# Side-chain requirements of a nanobody directed at ErpA

A surface that mixes aromatic rings, polar side chains and strand backbone asks two things of a binder. Its nonpolar groups must fit closely enough to displace water, and any polar group it buries needs a partner to replace the water lost. This was the problem posed by a site made largely of strands on the bacterial putative iron-sulfur cluster insertion protein ErpA.

The target sequence was: MNAPADEILAPVLLTDSATDKIRSILEEENNLDLKLRVFVSGGGCSGFQYGFTFEETAAADDTIVEKNGVELVIDPMSFQYLVGAEIDYKEDLEGAQFVIRNPNATTTCGCGSSFSL

The binder, a 120-residue nanobody (VHH), started as: QLQLVESGGGLVQAGGSLRLSCTASGFGMMMGWFRQGPGKEREFVASIDTMLKYTYYADSVKGRFTISRDNAKNTLYLQMNSLKSEDTAVYYCAAEYSTVQPSEDEWDYWGKGTRVTVSS

Backbone model:
């Protein structure tokens, strides 16, 4: 049995909460083969912006993180900005949303979807 | 397939408020509102990124309209305040279940619309 070396070496972490929510979305769409792409693009209030999209296939140079049947894919450019980040899903009385905690970010917009280095 | 059902339209006096609802049968990556006034092309009103909750507004509604979503009920809302006669339109709920590169004007799923009439 591997020690949890994947957790130690994992380039981007999915929390159990995020993984469970993504899995539930894929089940509602009746397509457990979809992969979730996370990416970084220019823009937003702090100069960079996170995004998500579903895809059926990964590119050969994507980084793939698998947890409990959910595949997260990250392109090489976005990976440089996302290494060490954690993707979480928070649900409270005010609402529910995905949250990205990125140790590489020096500022984060109040909405949490934008950052600067 | 994703189905969208709008509700909450009606007749309201200028300066009044109205809240539209849209119940979705599944998940959309971005959800939004469009409207089509009499004799006009359909136009963007507001949208929300359902994953990160980032919001976008047309200039004509900024400060007056607020988009929000209840993920637990899979319901999209549009709170419309300070309504003007030019806000009279059929309002459509829309959702994208798209990969990279959809045009912001090209949305995959549409509701049938709910009518809002703003009287003077």
């Amino acid at each position: 049995m591997n020690a949890p070396a994947d957790e130690i070496l994992a380039p981007v972490l999915l929390t159990d909460s995020a993984t469970d929510k993504i899995r539930s979305i894929l089940e509602e769409e009746n397509n457990l083969d979809l992969k979730l792409r996370v990416f970084v693009s220019g823009g937003g209030c702090s100069g960079f912006q996170y995004g998500f999209t579903f895809e059926e296939t990964a590119a050969a140079d994507d980084t793939i993180v698998e947890k409990n049947g959910v595949e997260l894919v990250i392109d090489p450019m976005s990976f440089q900005y996302l290494v060490g980040a954690e993707i979480d899903y928070k649900e409270d009385l005010e609402g529910a949303q995905f949250v990205i905690r990125n140790p590489n970010a020096t500022t984060t917009c109040g909405c949490g979807s934008s950052f600067s280095l | 397939q994703l189905q969208l059902v709008e509700s909450g339209g009606g007749l309201v006096q200028a300066g009044g408020s109205l809240r539209l609802s849209c119940t979705a049968s599944g998940f959309g990556m971005m959800m939004g509102w469009f409207r089509q006034g009499p004799g006009k092309e359909r136009e963007f009103v507001a949208s929300i990124d359902t994953m990160l909750k980032y919001t976008y507004y047309a200039d004509s509604v900024k400060g007056r309209f607020t988009i929000s979503r209840d993920n637990a009920k899979n319901t999209l809302y549009l709170q419309m305040n300070s309504l003007k006669s030019e806000d009279t339109a059929v309002y459509y709920c829309a959702a994208e279940y798209s990969t990279v590169q959809p045009s912001e004007d090209e949305w995959d799923y549409w509701g049938k619309g709910t009518r809002v009439t703003v009287s003077s």

All structures and changes in binding were computed, and none came from measurement. Residues were numbered sequentially along each chain, without an antibody numbering scheme. Each step mutated the best design so far and was compared with it.

1. Mutating phenylalanine 27 to isoleucine and serine 98 to leucine was predicted to be deleterious. Neither this variant nor the starting nanobody could be placed reliably on ErpA, so contacts offered no explanation.

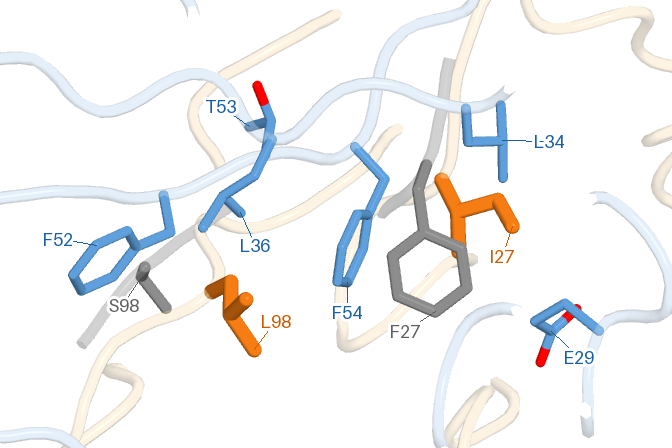
Phenylalanine 27 to isoleucine and serine 98 to leucine, with the old binder overlaid on the new pose: old side chains gray, new ones orange, and target residues, including Glu29 and Phe54, blue. Here and below, any dashes link polar atoms that lie close in one sampled model; the text follows the consensus of the predictions, so the two can differ.

2. Changing leucine 52 to histidine put the variant behind the start in the prediction. A polar ring replaced an aliphatic side chain, but with the binding geometry still uncertain, the cost could not be traced to a contact.

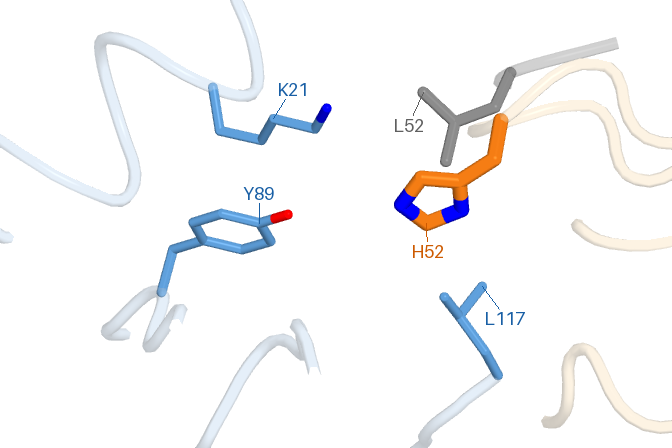
Leucine 52 to histidine, overlaid on the new pose near target Lys21, Tyr89 and Leu117.

3. The combination of tyrosine 97 to methionine and serine 98 to histidine scored below the start. Both lay in the third complementarity-determining region (CDR3), and no dependable model showed what either touched.

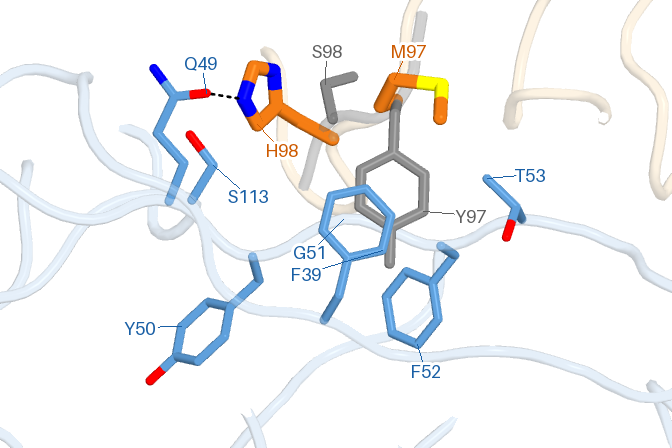
Tyrosine 97 to methionine and serine 98 to histidine, overlaid on the new pose near target Tyr50 and Phe52.

4. With serine 98 to leucine and valine 100 to glutamine, the nanobody was predicted to bind more weakly. The pair moved hydrophobic bulk along CDR3, and the placement on ErpA remained unresolved.

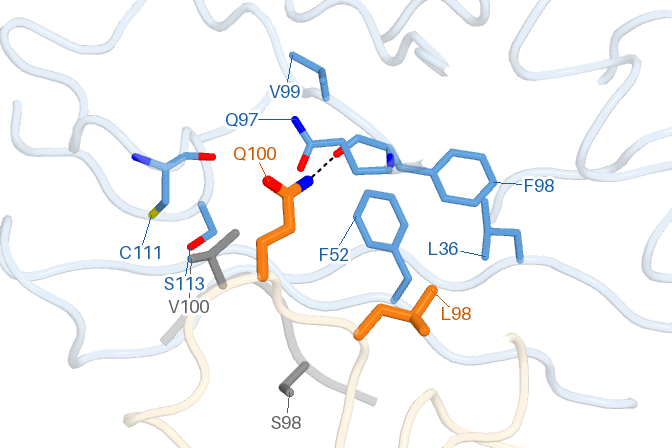
Serine 98 to leucine and valine 100 to glutamine, overlaid on the new pose near target Phe52 and Phe98.

5. Methionine 51 to tryptophan, together with valine 100 to leucine, came out behind in the prediction. Enlarging these two nonpolar side chains did not yield a well-defined complex.

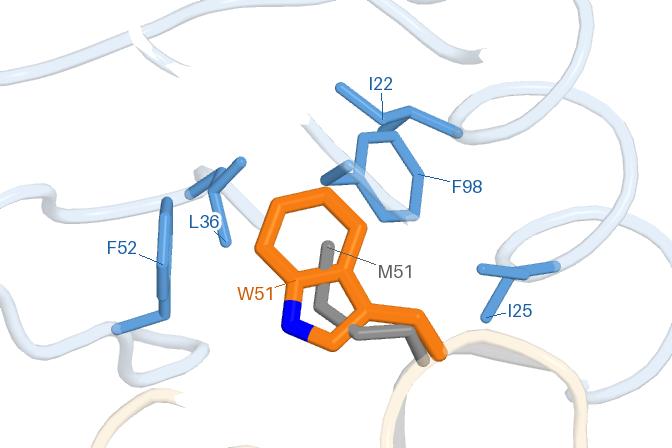
Methionine 51 to tryptophan, overlaid on the new pose near target Leu36, Phe52 and Phe98.

6. A variant carrying tyrosine 54 to threonine and valine 100 to arginine scored below the start. Its orientation was uncertain, and the loss of a ring could not be separated from the gain of a charge.

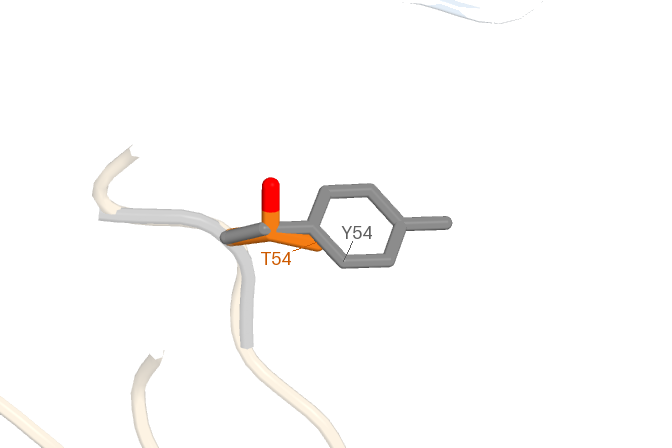
Tyrosine 54 to threonine, overlaid on the new pose, with no target residue near enough to draw.

7. On its own, tyrosine 54 to glutamate was predicted to be deleterious. A carboxylate is costly to remove from water, although no reliable structure supported that explanation here. The start remained the best design so far.

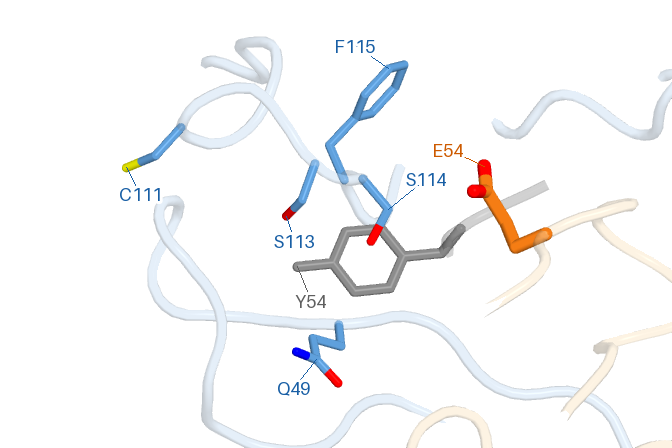
Tyrosine 54 to glutamate, with target Gln49, Ser113 and Phe115.

8. Mutating tyrosine 97 to lysine came out ahead in the prediction and was carried forward. The nanobody now adopted a credible position on ErpA, yet its Lys97 only grazed target Phe54. So marginal a contact did not explain the gain, which may have owed as much to removing the tyrosine as to adding the lysine.

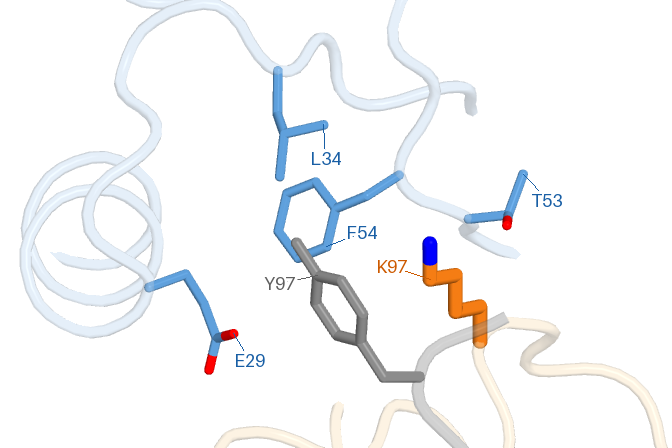
Tyrosine 97 to lysine, with target Glu29, Leu34 and Phe54.

9. Tyrosine 54 to threonine, paired with glutamine 101 to glycine, scored below the Lys97 design. Binder Tyr54 had rested against target Ser113 and hydrogen-bonded to its backbone, whereas binder Gln101 had made no consistent contact. The variant lacked a reliable placement. Threonine may have been too short to reach the target loop, or glycine may have loosened CDR3.

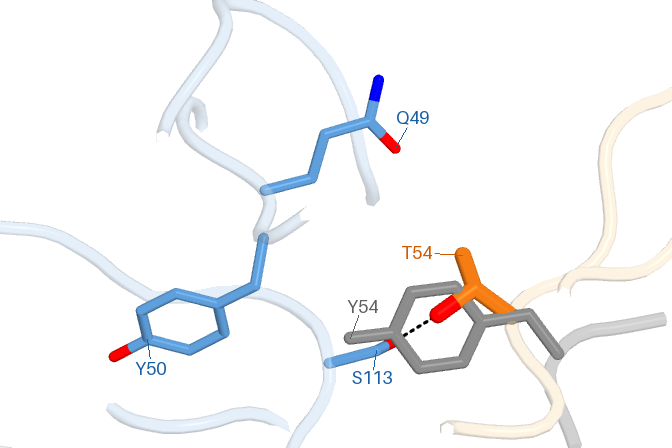
Tyrosine 54 to threonine, with target Gln49, Tyr50 and Ser113.

10. Together, glycine 26 to lysine and leucine 52 to tyrosine were predicted to be strongly deleterious. Binder Gly26 had only brushed target Glu29, but binder Leu52 had nestled against the target's Tyr50, Phe52 and Phe98. The complex became ill-defined, plausibly because this aromatic cluster was disturbed, although the pair alone could not assign the blame.

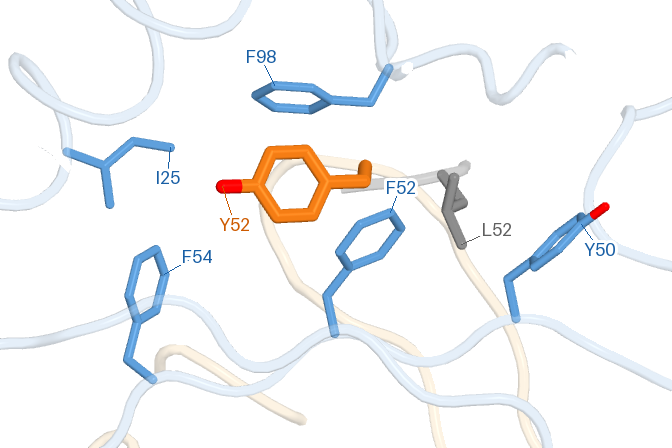
Leucine 52 to tyrosine, with target Tyr50, Phe52 and Phe98.

11. After mutation of methionine 29 to leucine, the nanobody was predicted to bind more weakly. Its Met29 had lain along the target strand formed by Phe52, Thr53 and Phe54, and the variant had no settled position. Because both side chains are nonpolar and similar in size, shape was the likelier cause.

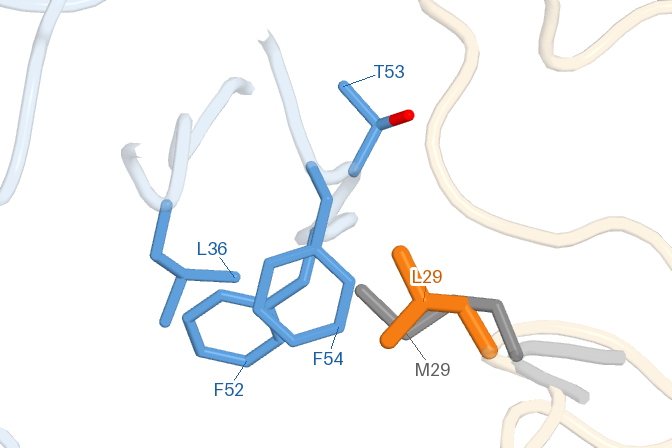
Methionine 29 to leucine, with target Phe52, Thr53 and Phe54.

12. Lysine 53 to asparagine was predicted to be beneficial and joined Lys97 in the best design so far. Binder Lys53 had simply leaned on target Gln97, whereas the asparagine formed a hydrogen bond with it. Binder Asn71 also gained contact with target Ala96. A short amide, able both to donate and to accept hydrogen bonds, probably suited this strand better than a long, charged chain.

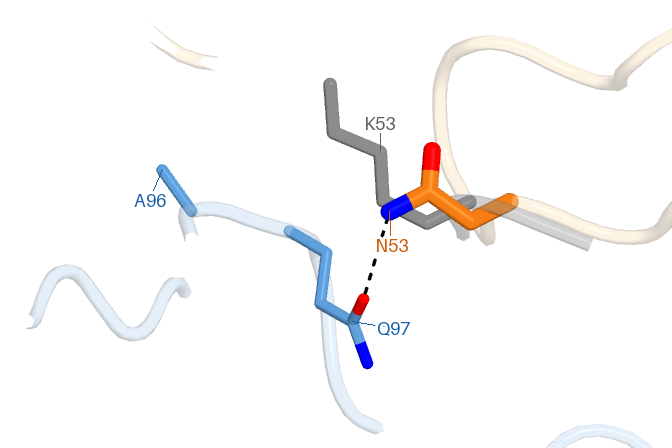
Lysine 53 to asparagine, with target Ala96 and Gln97.

13. Introduced alone, leucine 52 to tyrosine scored far below the Asn53 design. The leucine's packing against target Tyr50, Phe52 and Phe98 gave way to an uncertain arrangement, so the tyrosine was damaging without any change at binder position 26. Since histidine had also fallen behind, this aromatic cluster appeared to prefer a compact aliphatic partner to a ring bearing polar atoms.

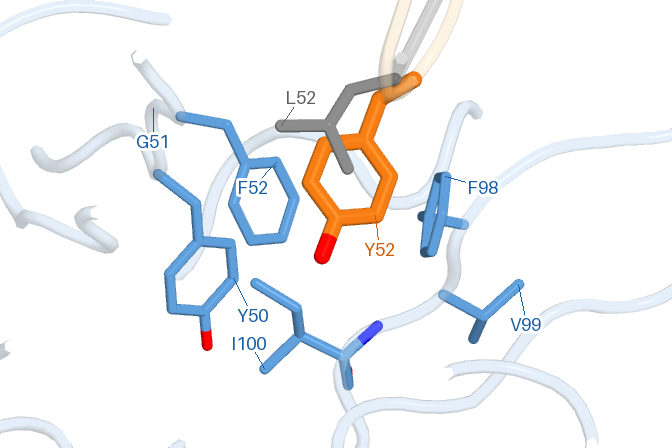
Leucine 52 to tyrosine, overlaid on the earlier pose near target Tyr50, Phe52 and Phe98.

14. Glycine 26 to aspartate with valine 100 to histidine came out far behind in the prediction. Binder Gly26 had lightly touched target Glu28 and Glu29, and binder Val100 had sat against target Glu55. The variant could not be positioned with confidence. Repulsion between the aspartate and the nearby glutamates was one possible cause, as were lost glycine flexibility and a poorly fitting histidine.

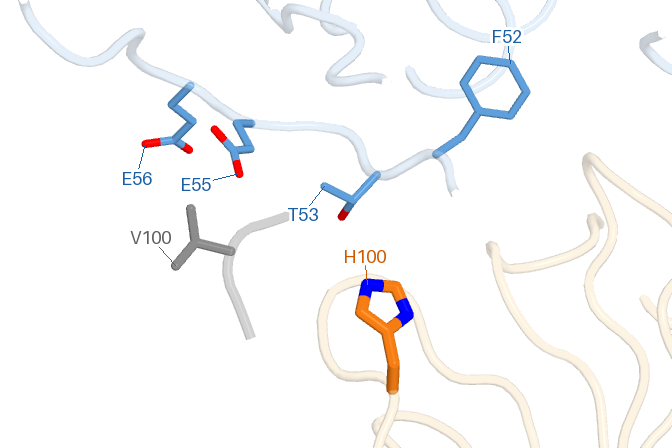
Valine 100 to histidine, overlaid on the earlier pose near target Thr53 and Glu55.

15. Changing methionine 29 to tryptophan gave a nanobody predicted to bind much more weakly. The methionine had covered target Phe52, Thr53 and Phe54, and no trustworthy complex emerged without it. A rigid indole was probably too large for a space in which even leucine had been unfavorable.

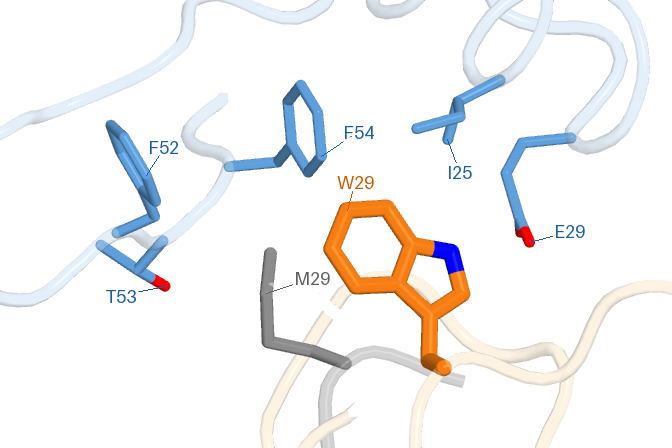
Methionine 29 to tryptophan, with target Phe52, Thr53 and Phe54.

16. The pairing of tyrosine 54 to serine and lysine 97 to asparagine was predicted to be about neutral and was not retained. Binder Tyr54 had contacted target Gln49, Tyr50 and Ser113, hydrogen-bonding to the backbone of the last. The serine lost that packing but still hydrogen-bonded to Ser113. Binder Lys97 had by now formed a salt bridge with target Glu29, which the asparagine exchanged for a backbone hydrogen bond with target Thr53. The nanobody shifted, bringing its Leu52 against target Ser113, so new contacts may have offset those lost.

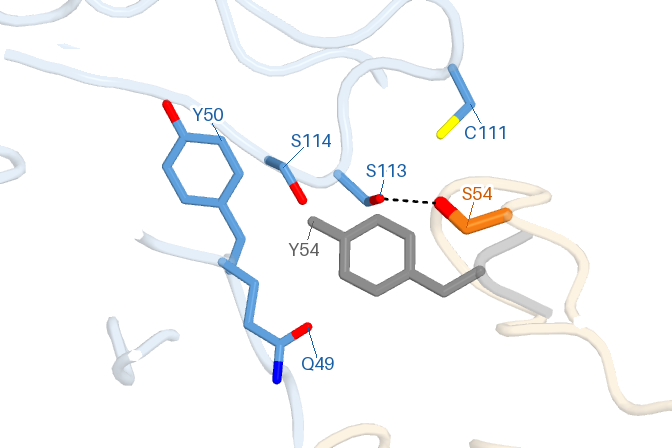
Tyrosine 54 to serine, with target Gln49, Tyr50 and Ser113.

17. Methionine 29 to isoleucine with serine 98 to phenylalanine scored far above the best design so far, and both mutations were kept. Binder Ser98 had scarcely reached target Thr53. The phenylalanine lay against target Glu29, Leu34 and Phe54, made a backbone hydrogen bond with Thr53, and paired its main chain with that of Phe54. Binder Ile29 retained contact with target Thr53 and Phe54 but lost Phe52, while binder Met51 gained contact with target Phe54. The added burial and backbone bonding suggested a major role for the new phenylalanine, but neither mutation was tested alone.

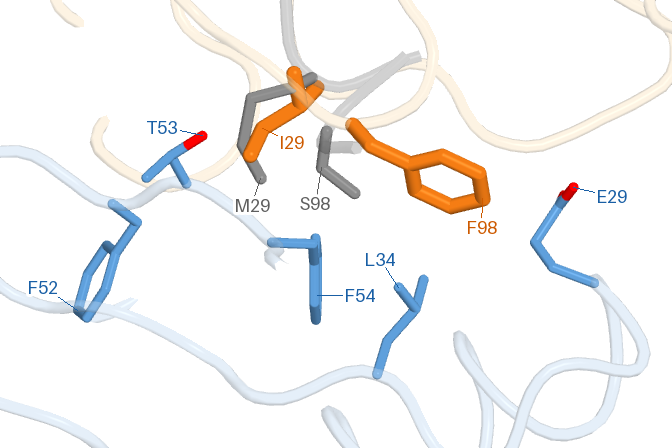
Methionine 29 to isoleucine and serine 98 to phenylalanine, with target Glu29, Leu34, Thr53 and Phe54.

18. Mutating phenylalanine 27 to leucine was predicted to be highly deleterious. Binder Phe27 had spanned target Ile25 and Glu29, both helical, and Phe54 on the strand, with a backbone hydrogen bond to Glu29. Leucine reached only Ile25. Packing was also lost between binder Met51 and target Leu36, and between binder Lys97 and target Glu29, suggesting that the broad ring helped to seat the surrounding interface.

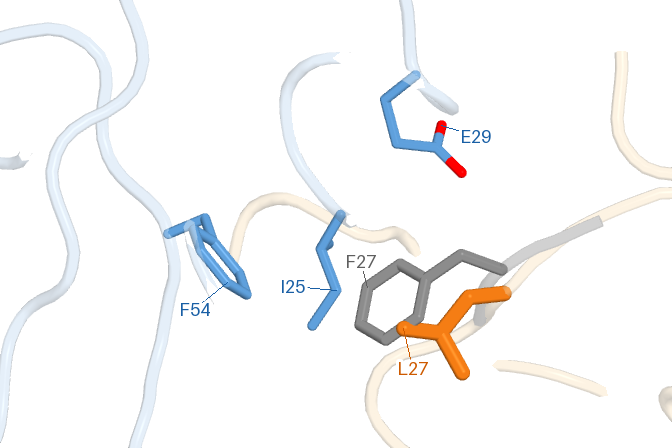
Phenylalanine 27 to leucine, with target Ile25, Glu29 and Phe54.

19. Threonine 99 to glycine scored roughly level with the best design so far and was not adopted. Binder Thr99 had only skimmed target Thr53 and Phe54, and glycine kept a faint contact with Thr53. The backbone hydrogen bond between binder Phe98 and target Thr53 disappeared, implying that neither it nor the threonine side chain was essential.

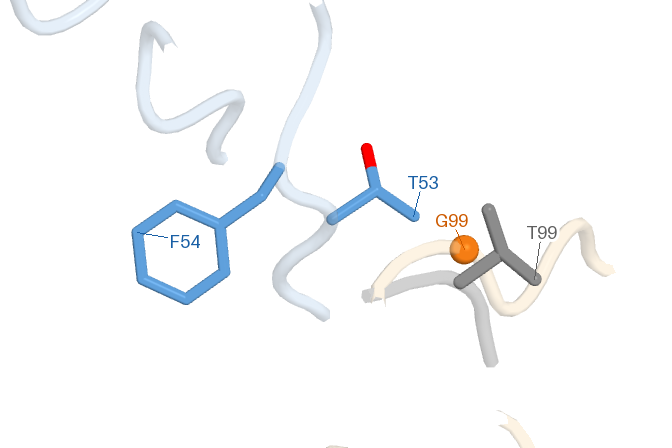
Threonine 99 to glycine, with target Thr53 and Phe54.

The best design overall came from step 17 and was predicted to bind far more tightly than the start, through a confidently modelled interface. It carried methionine 29 to isoleucine, lysine 53 to asparagine, tyrosine 97 to lysine and serine 98 to phenylalanine.

Its sequence was: QLQLVESGGGLVQAGGSLRLSCTASGFGIMMGWFRQGPGKEREFVASIDTMLNYTYYADSVKGRFTISRDNAKNTLYLQMNSLKSEDTAVYYCAAEKFTVQPSEDEWDYWGKGTRVTVSS

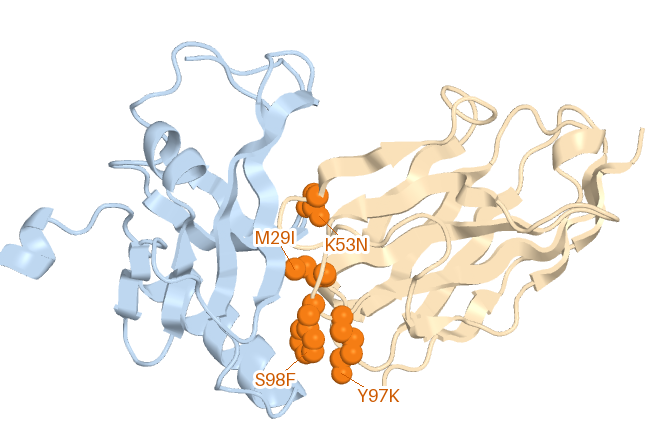
The whole final complex, with ErpA pale blue, the nanobody pale orange, and side chains differing from the start as orange spheres.

Taken together, the predictions favored a closely fitted nonpolar core. Around target Phe54, they favored phenylalanine at binder position 27 and the combination of binder Ile29 and Phe98. Binder Leu52 suited the cluster of target Tyr50, Phe52 and Phe98. Beside it, binder Met51 covered target Leu36, Phe52, Phe54 and Phe98 and shared a main-chain hydrogen bond with the last.

Around that core, the predictions favored polar groups with partners: binder Asn53 with target Gln97, binder Lys97 with target Glu29, and binder Tyr54 with the backbone of target Ser113. Serine at binder position 54 and asparagine at 97 were tolerated together, as was glycine at 99. The predictions argued against tyrosine or histidine at binder position 52, leucine or tryptophan at 29, leucine at 27 and glutamate at 54. Hydrophobicity alone was therefore a poor guide, and the favored side chains were those whose shape also appeared to match their part of the ErpA surface.